Engineer: The target is a DUF1428 domain-containing protein from Bdellovibrionota, possibly just one domain of it, and the binder is a nanobody.

Target sequence: MGKYLDICIQPVPKKNVADYRKTTKIVGQLLIKHGALSSSDYVADDKNATSLSFPKKIKTKSNEVLIVAMAEFKSATHRQQVFNKMLKDPRMVKLDMEPAWMDTDRALFGGFKLLVKVK

Starting nanobody: EVQLVESGGGLVQAGGSLRLSCAASGFTVRRGAMGWYRQAPGKQRVVVASILGNRFIDYANSVKGRFTISRDNAKNTVYLQMNSLKPEDTAVYYCARTTVVNDRVEYSWGQGTQVTVSS

Structure prediction before any mutation:
Amino acid sequence: MGKYLDICIQPVPKKNVADYRKTTKIVGQLLIKHGALSSSDYVADDKNATSLSFPKKIKTKSNEVLIVAMAEFKSATHRQQVFNKMLKDPRMVKLDMEPAWMDTDRALFGGFKLLVKVK
Amino acid sequence: EVQLVESGGGLVQAGGSLRLSCAASGFTVRRGAMGWYRQAPGKQRVVVASILGNRFIDYANSVKGRFTISRDNAKNTVYLQMNSLKPEDTAVYYCARTTVVNDRVEYSWGQGTQVTVSS
């Protein structure tokens, strides 16, 4: 069970979702290889979005979808140990992690400690 | 042709700050891993900070909390913000790009910029 969650939320142009999916699958596989407890990506499905929704707050365009990437770790220290291994992995170094179509100014990321879990 | 040009080094008193810049050409800083390294007189070149994408960042323990690596994709430039500088930070600072050749990690280096921290 992970006690630390890493999240990245970003808009992706609809025409580039397939490219994003190929890259994030490799990134997720390598995270697991190096000890992450889980890795998953989700596409936003808010059909009745309000001004407070993630797609509206991030200014997602009509030709884009919003994607959240999540990975779980045992701790903040464990997350950094995994990241250190990722930085040195040739397969990670080969990847175009931030292609030209990616708008890094609208990307949000952060790490969160487990506050409460309900089983 | 890949080129990396460091600037922003200089002489500063302990406790001071400097911002190093690494202007890249021949590739986009968005792709691959970028890092800052330093070499003190008579010592081996060691890693100070690394960034891969906008998500995977690592620092040497000796600089955590004091140094921040960042990049500006529009200017194709990577930065190292150095705060609370100590005499032990005195070194030539090099920007590097990490690539993979024949399944081996390879480095492209800049010429370096001198940072001198007086007590």
């Amino acid at each position: 069970m992970g006690k630390y969650l890493d999240i990245c939320i970003q808009p992706v142009p609809k025409k580039n979702v397939a490219d994003y999916r190929k890259t994030t699958k490799i990134v997720g596989q390598l995270l697991i290889k190096h000890g992450a407890l889980s890795s998953s990506d989700y596409v936003a499905d808010d059909k009745n979005a309000t001004s407070l929704s993630f797609p509206k707050k991030i200014k997602t365009k009509s030709n884009e979808v919003l994607i959240v990437a999540m990975a779980e770790f045992k701790s903040a220290t464990h997350r950094q140990q995994v990241f250190n291994k990722m930085l040195k992995d040739p397969r990670m170094v080969k990847l175009d992690m931030e292609p030209a179509w990616m708008d890094t100014d609208r990307a949000l990321f952060g790490g969160f400690k487990l506050l409460v879990k309900v089983k | 042709e890949v080129q990396l040009v460091e600037s922003g080094g200089g002489l500063v008193q302990a406790g001071g700050s400097l911002r190093l810049s690494c202007a890249a050409s021949g590739f986009t800083v968005r792709r691959g891993a970028m890092g800052w390294y330093r070499q003190a007189p008579g010592k081996q070149r060691v890693v100070v900070a690394s960034i891969l994408g906008n998500r995977f960042i690592d620092y040497a323990n000796s600089v955590k909390g004091r140094f921040t690596i960042s990049r500006d994709n529009a200017k194709n430039t990577v930065y190292l913000q150095m705060n609370s500088l100590k005499p032990e930070d005195t070194a030539v600072y090099y920007c590097a790009r990490t690539t993979v050749v024949n399944d081996r990690v390879e480095y492209s280096w800049g010429q370096g910029t001198q940072v001198t921290v007086s007590s």

What is the site like?

Analyst: It combines helices, strands and an acidic loop. The nanobody's CDR1 meets target D96 and E98, CDR2 covers a hydrophobic patch around target L87 and M92, and CDR3 lies over target P90 and V93. Numbering is sequential along each chain, not an antibody scheme. All structures and binding effects here are inferred by computation, not observed.

Engineer: With the start as parent, what do G53E and R55V do?

Analyst: Predicted affinity decreases sharply, and the variant cannot be placed reliably. In the parent's CDR2, R55 forms a salt bridge with target D6, and G53 sits beside target E98. Losing that bridge or bringing acids together could be responsible.

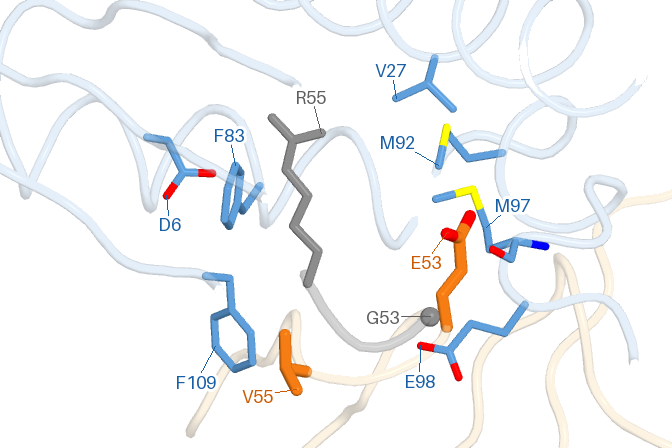
G53E and R55V laid onto the parent's pose near target D6, M97 and E98, with old side chains gray, new ones orange and target residues blue. Each close-up shows one of several predicted models, with close polar atoms joined by dashes; a bond that most other predictions lack is treated as absent in the text.

Engineer: What about T99R and V100Y in CDR3?

Analyst: The variant ties with the parent in silico. Position 99 only grazes target V93 either way. The tyrosine gains a hydrogen bond to the target's K88 backbone but gives up valine's contact with K94, while binder F56 loses some packing. These changes may cancel.

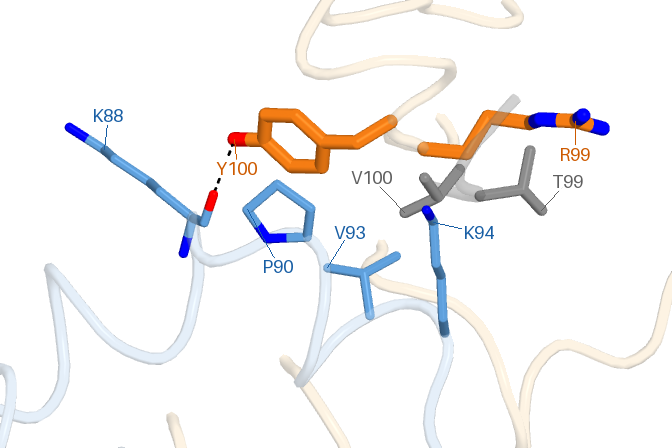
T99R and V100Y with target K88, P90, V93 and K94.

Engineer: And N54T with T99V?

Analyst: Predicted affinity is essentially unchanged. Threonine keeps the backbone hydrogen bond from position 54 to target E98 and adds contact with target T104. Position 99 stays peripheral.

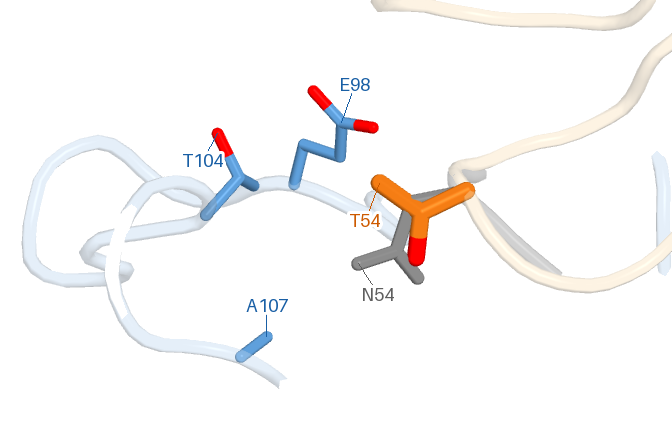
N54T with target E98, T104 and A107.

Engineer: How does G53H fare alone?

Analyst: It is computed to be neutral. Unlike glycine, histidine rests against target M97 and E98 and hydrogen-bonds to the M97 backbone. However, binder N54 lets go of target E98, and binder D58 loses its bond to target Q80, perhaps offsetting the gain.

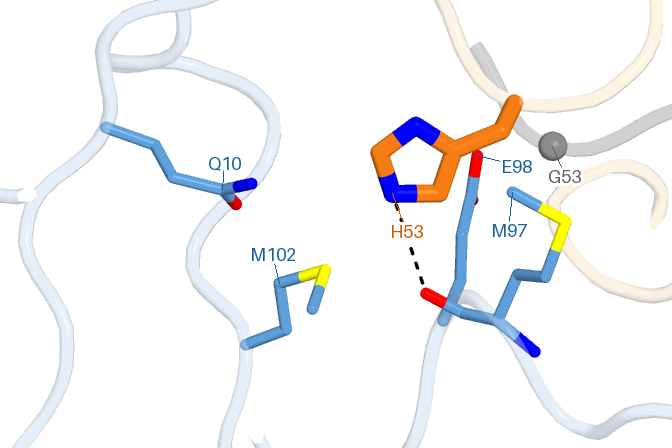
G53H with target Q10, M97, E98 and M102.

Engineer: What happens with F56P and T98P?

Analyst: The variant performs about like the parent in silico. Binder F56 fills a hydrophobic patch including target F83, M86 and M92, whereas P56 meets only target F109. Position 98 still touches target V93. The pose shifts and binder R31 pairs with target E98, but the contacts do not explain why losing so much packing is tolerated.

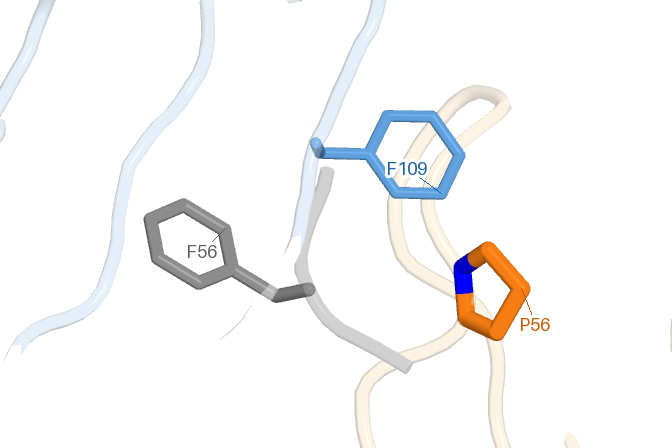
F56P beside target F109, with the old binder laid onto the new pose.

Engineer: And V100I with D103R?

Analyst: They are predicted to destabilize the complex severely, leaving no dependable pose. Binder V100 covers target P90, V93 and K94 in the parent, while D103 just brushes P90. The charge reversal might be unwelcome near the target's lysines, but neither mutation is isolated.

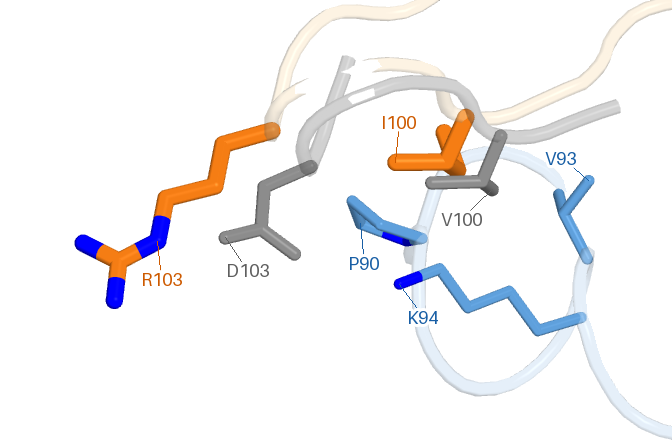
V100I and D103R with target P90, V93 and K94.

Engineer: What about S50F and D103I?

Analyst: This variant underperforms badly in silico, and its placement is uncertain. The small S50 in CDR2 lies against target L87, where a ring may not fit. Alternatively, binder D103 may matter more than its faint contact suggests, since both variants replacing it fare poorly.

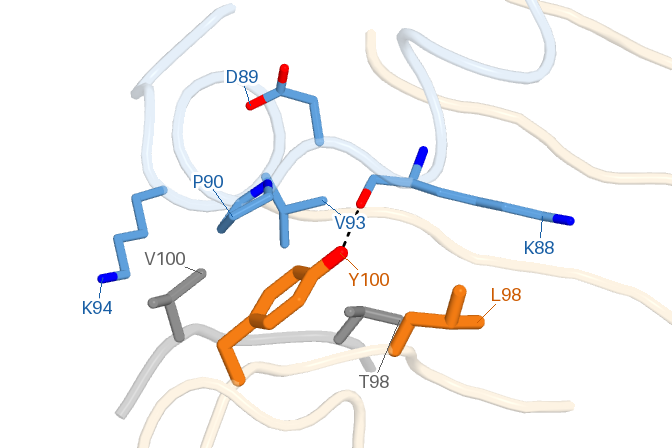
V100Y and T98L with target K88, P90, V93 and K94.

Engineer: That skips a variant that comes before S50F and D103I. How do T98L and V100Y fare?

Analyst: Predicted affinity holds level. Leucine largely loses threonine's contact with target V93. The tyrosine again bonds to the target's K88 backbone and leaves K94, suggesting another even trade. The start remains the parent through both variants.

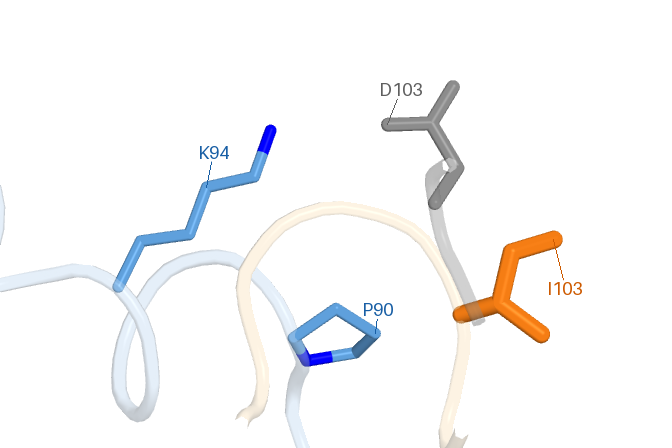
D103I laid onto the parent's pose near target P90 and K94.

Engineer: What does D58F do?

Analyst: Predicted affinity increases greatly, and this variant becomes the parent. In CDR2, aspartate's hydrogen bond to target Q80 gives way to a ring lying against Q80 and N84, although some neighboring CDR2 contacts lapse. Polar side chains also offer surfaces to pack against, and covering this helix with a ring probably avoids the cost of stripping water from a charge.

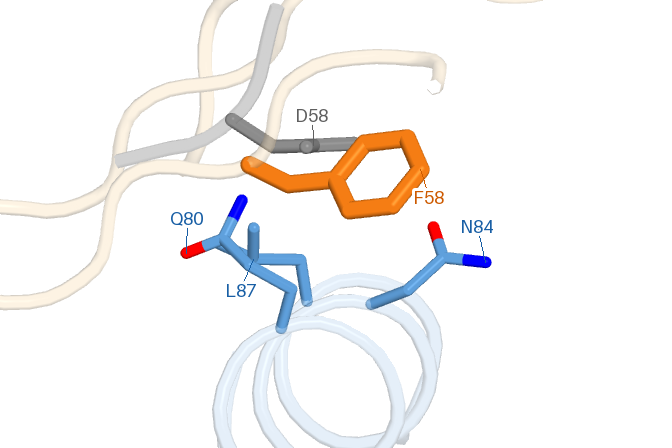
D58F with target Q80, N84 and L87.

Engineer: On that parent, what about R30Y?

Analyst: The computed effect is negligible. In CDR1, tyrosine still touches target E98 but lacks arginine's salt bridge and hydrogen bond to it, so those bonds seem dispensable.

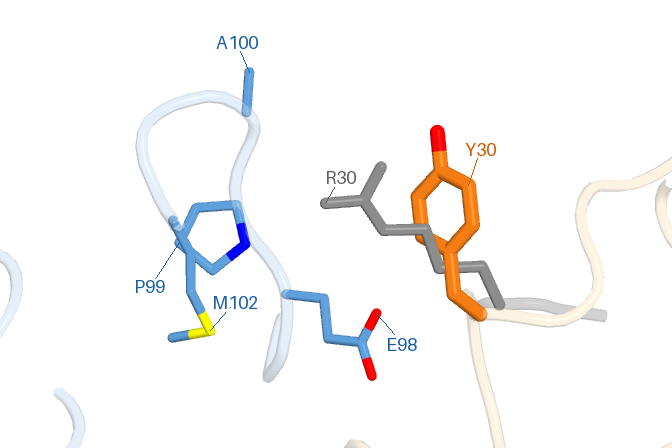
R30Y with target E98, P99, A100 and M102.

Engineer: And R30G with N54K?

Analyst: The pair is computed to be favorable, and both mutations are carried forward. Glycine nearly abandons target E98. Position 54 loses its backbone bond to E98, but lysine hydrogen-bonds to target T104 and forms a salt bridge with target D105. Binder R55 also pairs with target D6 again. Lysine's reach and charge plausibly help, though glycine may contribute.

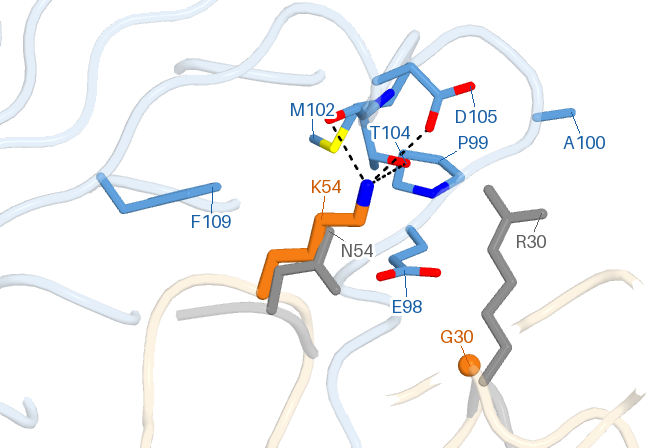
R30G and N54K with target E98, T104, D105 and F109.

Engineer: How do G53L and V105S compare?

Analyst: They are computed to be strongly unfavorable. Leucine adds contact with target M97 and E98, but binder L52 and F56 lose M97, as if displaced. In CDR3, serine trades valine's packing against target K88 and P90 for a bond to the K88 backbone. Since histidine is tolerated at 53, bulk alone is an unlikely explanation.

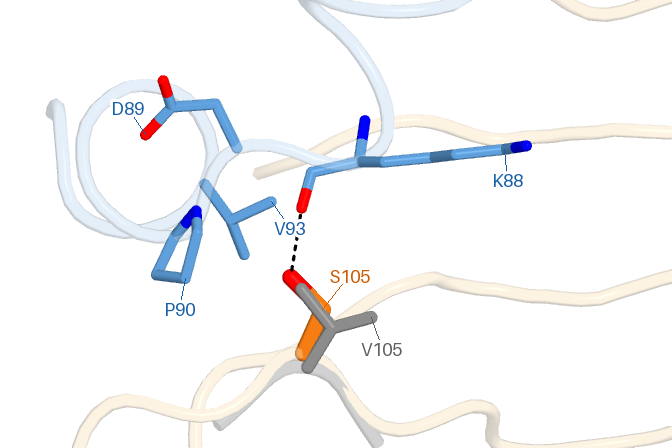
V105S with target K88, D89, P90 and V93.

Engineer: What about G32L and V100F?

Analyst: The variant underperforms in silico. Position 32 in CDR1 hardly reaches target V93 either way. Phenylalanine adds target K88 and D89 but drops K94, and binder L52, R55 and T98 lose contacts. Tyrosine is tolerated at 100 in other variants, so the ring need not be the cause.

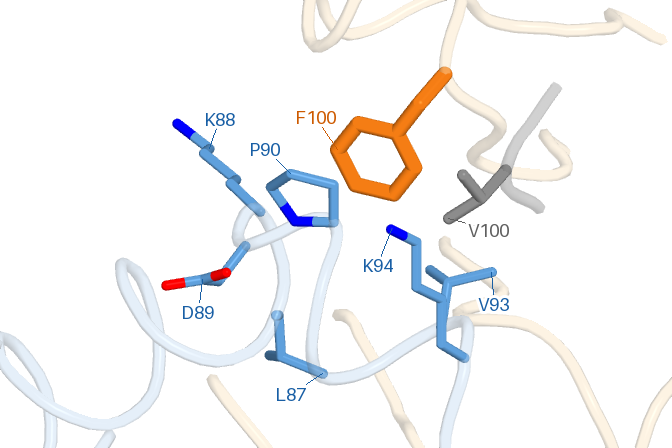
V100F with target K88, D89, P90, V93 and K94.

Engineer: And R31K with V105L?

Analyst: They are predicted to stabilize the complex, giving a new parent. Lysine keeps the salt bridge to target D96, adds packing there, and hydrogen-bonds to the target's E98 backbone. Leucine retains target K88 and P90 and extends to V93, which binder T98 releases. Both mutations preserve the chemistry while adjusting the shape, and either may supply the gain.

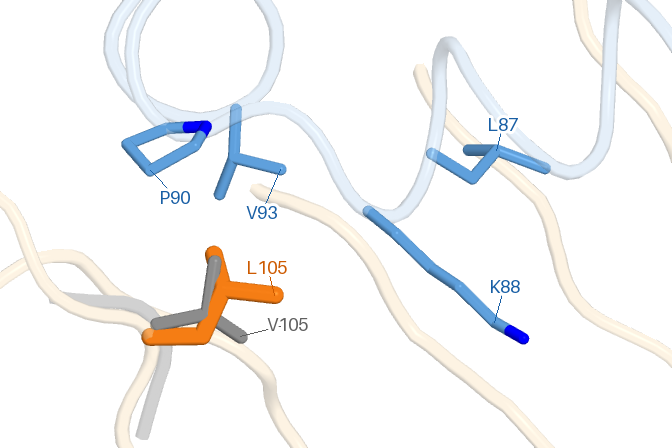
V105L with target L87, K88, P90 and V93.

Engineer: What do L52Y and F58D do?

Analyst: Predicted affinity decreases steeply. In CDR2, tyrosine loses leucine's contact with target L87 but bonds to the backbone of target V93 and L95. Aspartate replaces the ring, hydrogen-bonding to target Q80 and N84. Undoing the favorable D58F is the likely cost despite these new bonds, though L52Y may add to it.

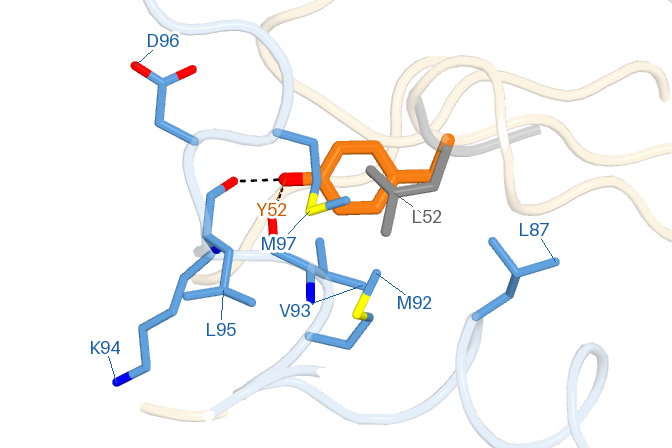
L52Y with target L87, M92, V93, L95 and M97.

Engineer: And K54R with F58N?

Analyst: The parent outperforms this variant in silico. Arginine stays against target T104 and F109 but lacks lysine's hydrogen bonds and its salt bridge to target D105. Asparagine bonds to target N84 but leaves Q80 uncovered. Either loss could matter.

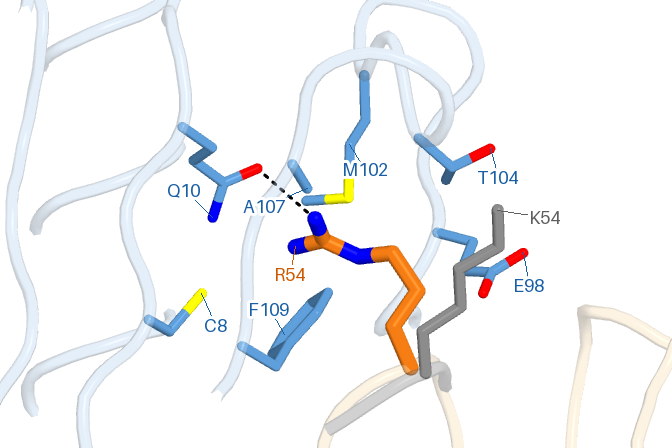
K54R with target E98, M102, T104 and F109.

Engineer: Which design is best overall?

Analyst: The one carrying R30G, R31K, N54K, D58F and V105L. It far outperforms the start in silico, with a confidently predicted interface.

Its sequence: EVQLVESGGGLVQAGGSLRLSCAASGFTVGKGAMGWYRQAPGKQRVVVASILGKRFIFYANSVKGRFTISRDNAKNTVYLQMNSLKPEDTAVYYCARTTVVNDRLEYSWGQGTQVTVSS

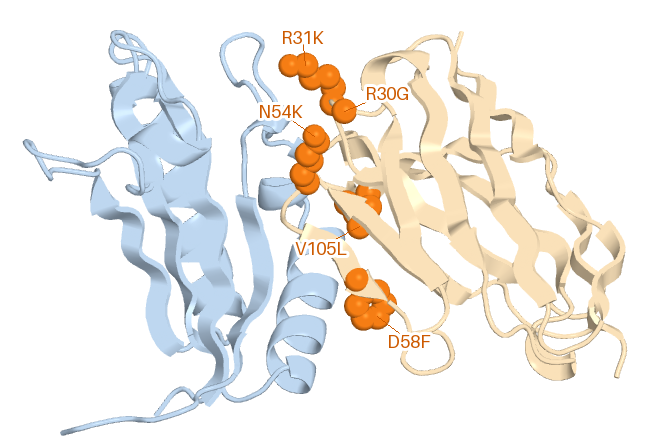
The final complex, with the target pale blue, the binder pale orange and side chains that differ from the start as orange spheres.

Engineer: So what does this target want from a binder?

Analyst: The predictions most clearly favor phenylalanine at binder position 58, against target Q80 and N84. With evidence only from paired mutations, they also favor lysines at 31 and 54, facing target D96 and D105, and leucine at 105, over target P90 and V93. Binder L52, F56 and V100 supply further hydrophobic contact, although one variant tolerates losing F56, while binder R55 and R71 pair with target D6 and E98. Binder positions 30 and 99 appear permissive.

The predictions argue against aspartate or asparagine at 58. More tentatively, they disfavor an acid at 53, bulk at 50, serine at 105, and replacing R55 or D103. On this surface, they do not reward trading hydrophobic packing for extra hydrogen bonds.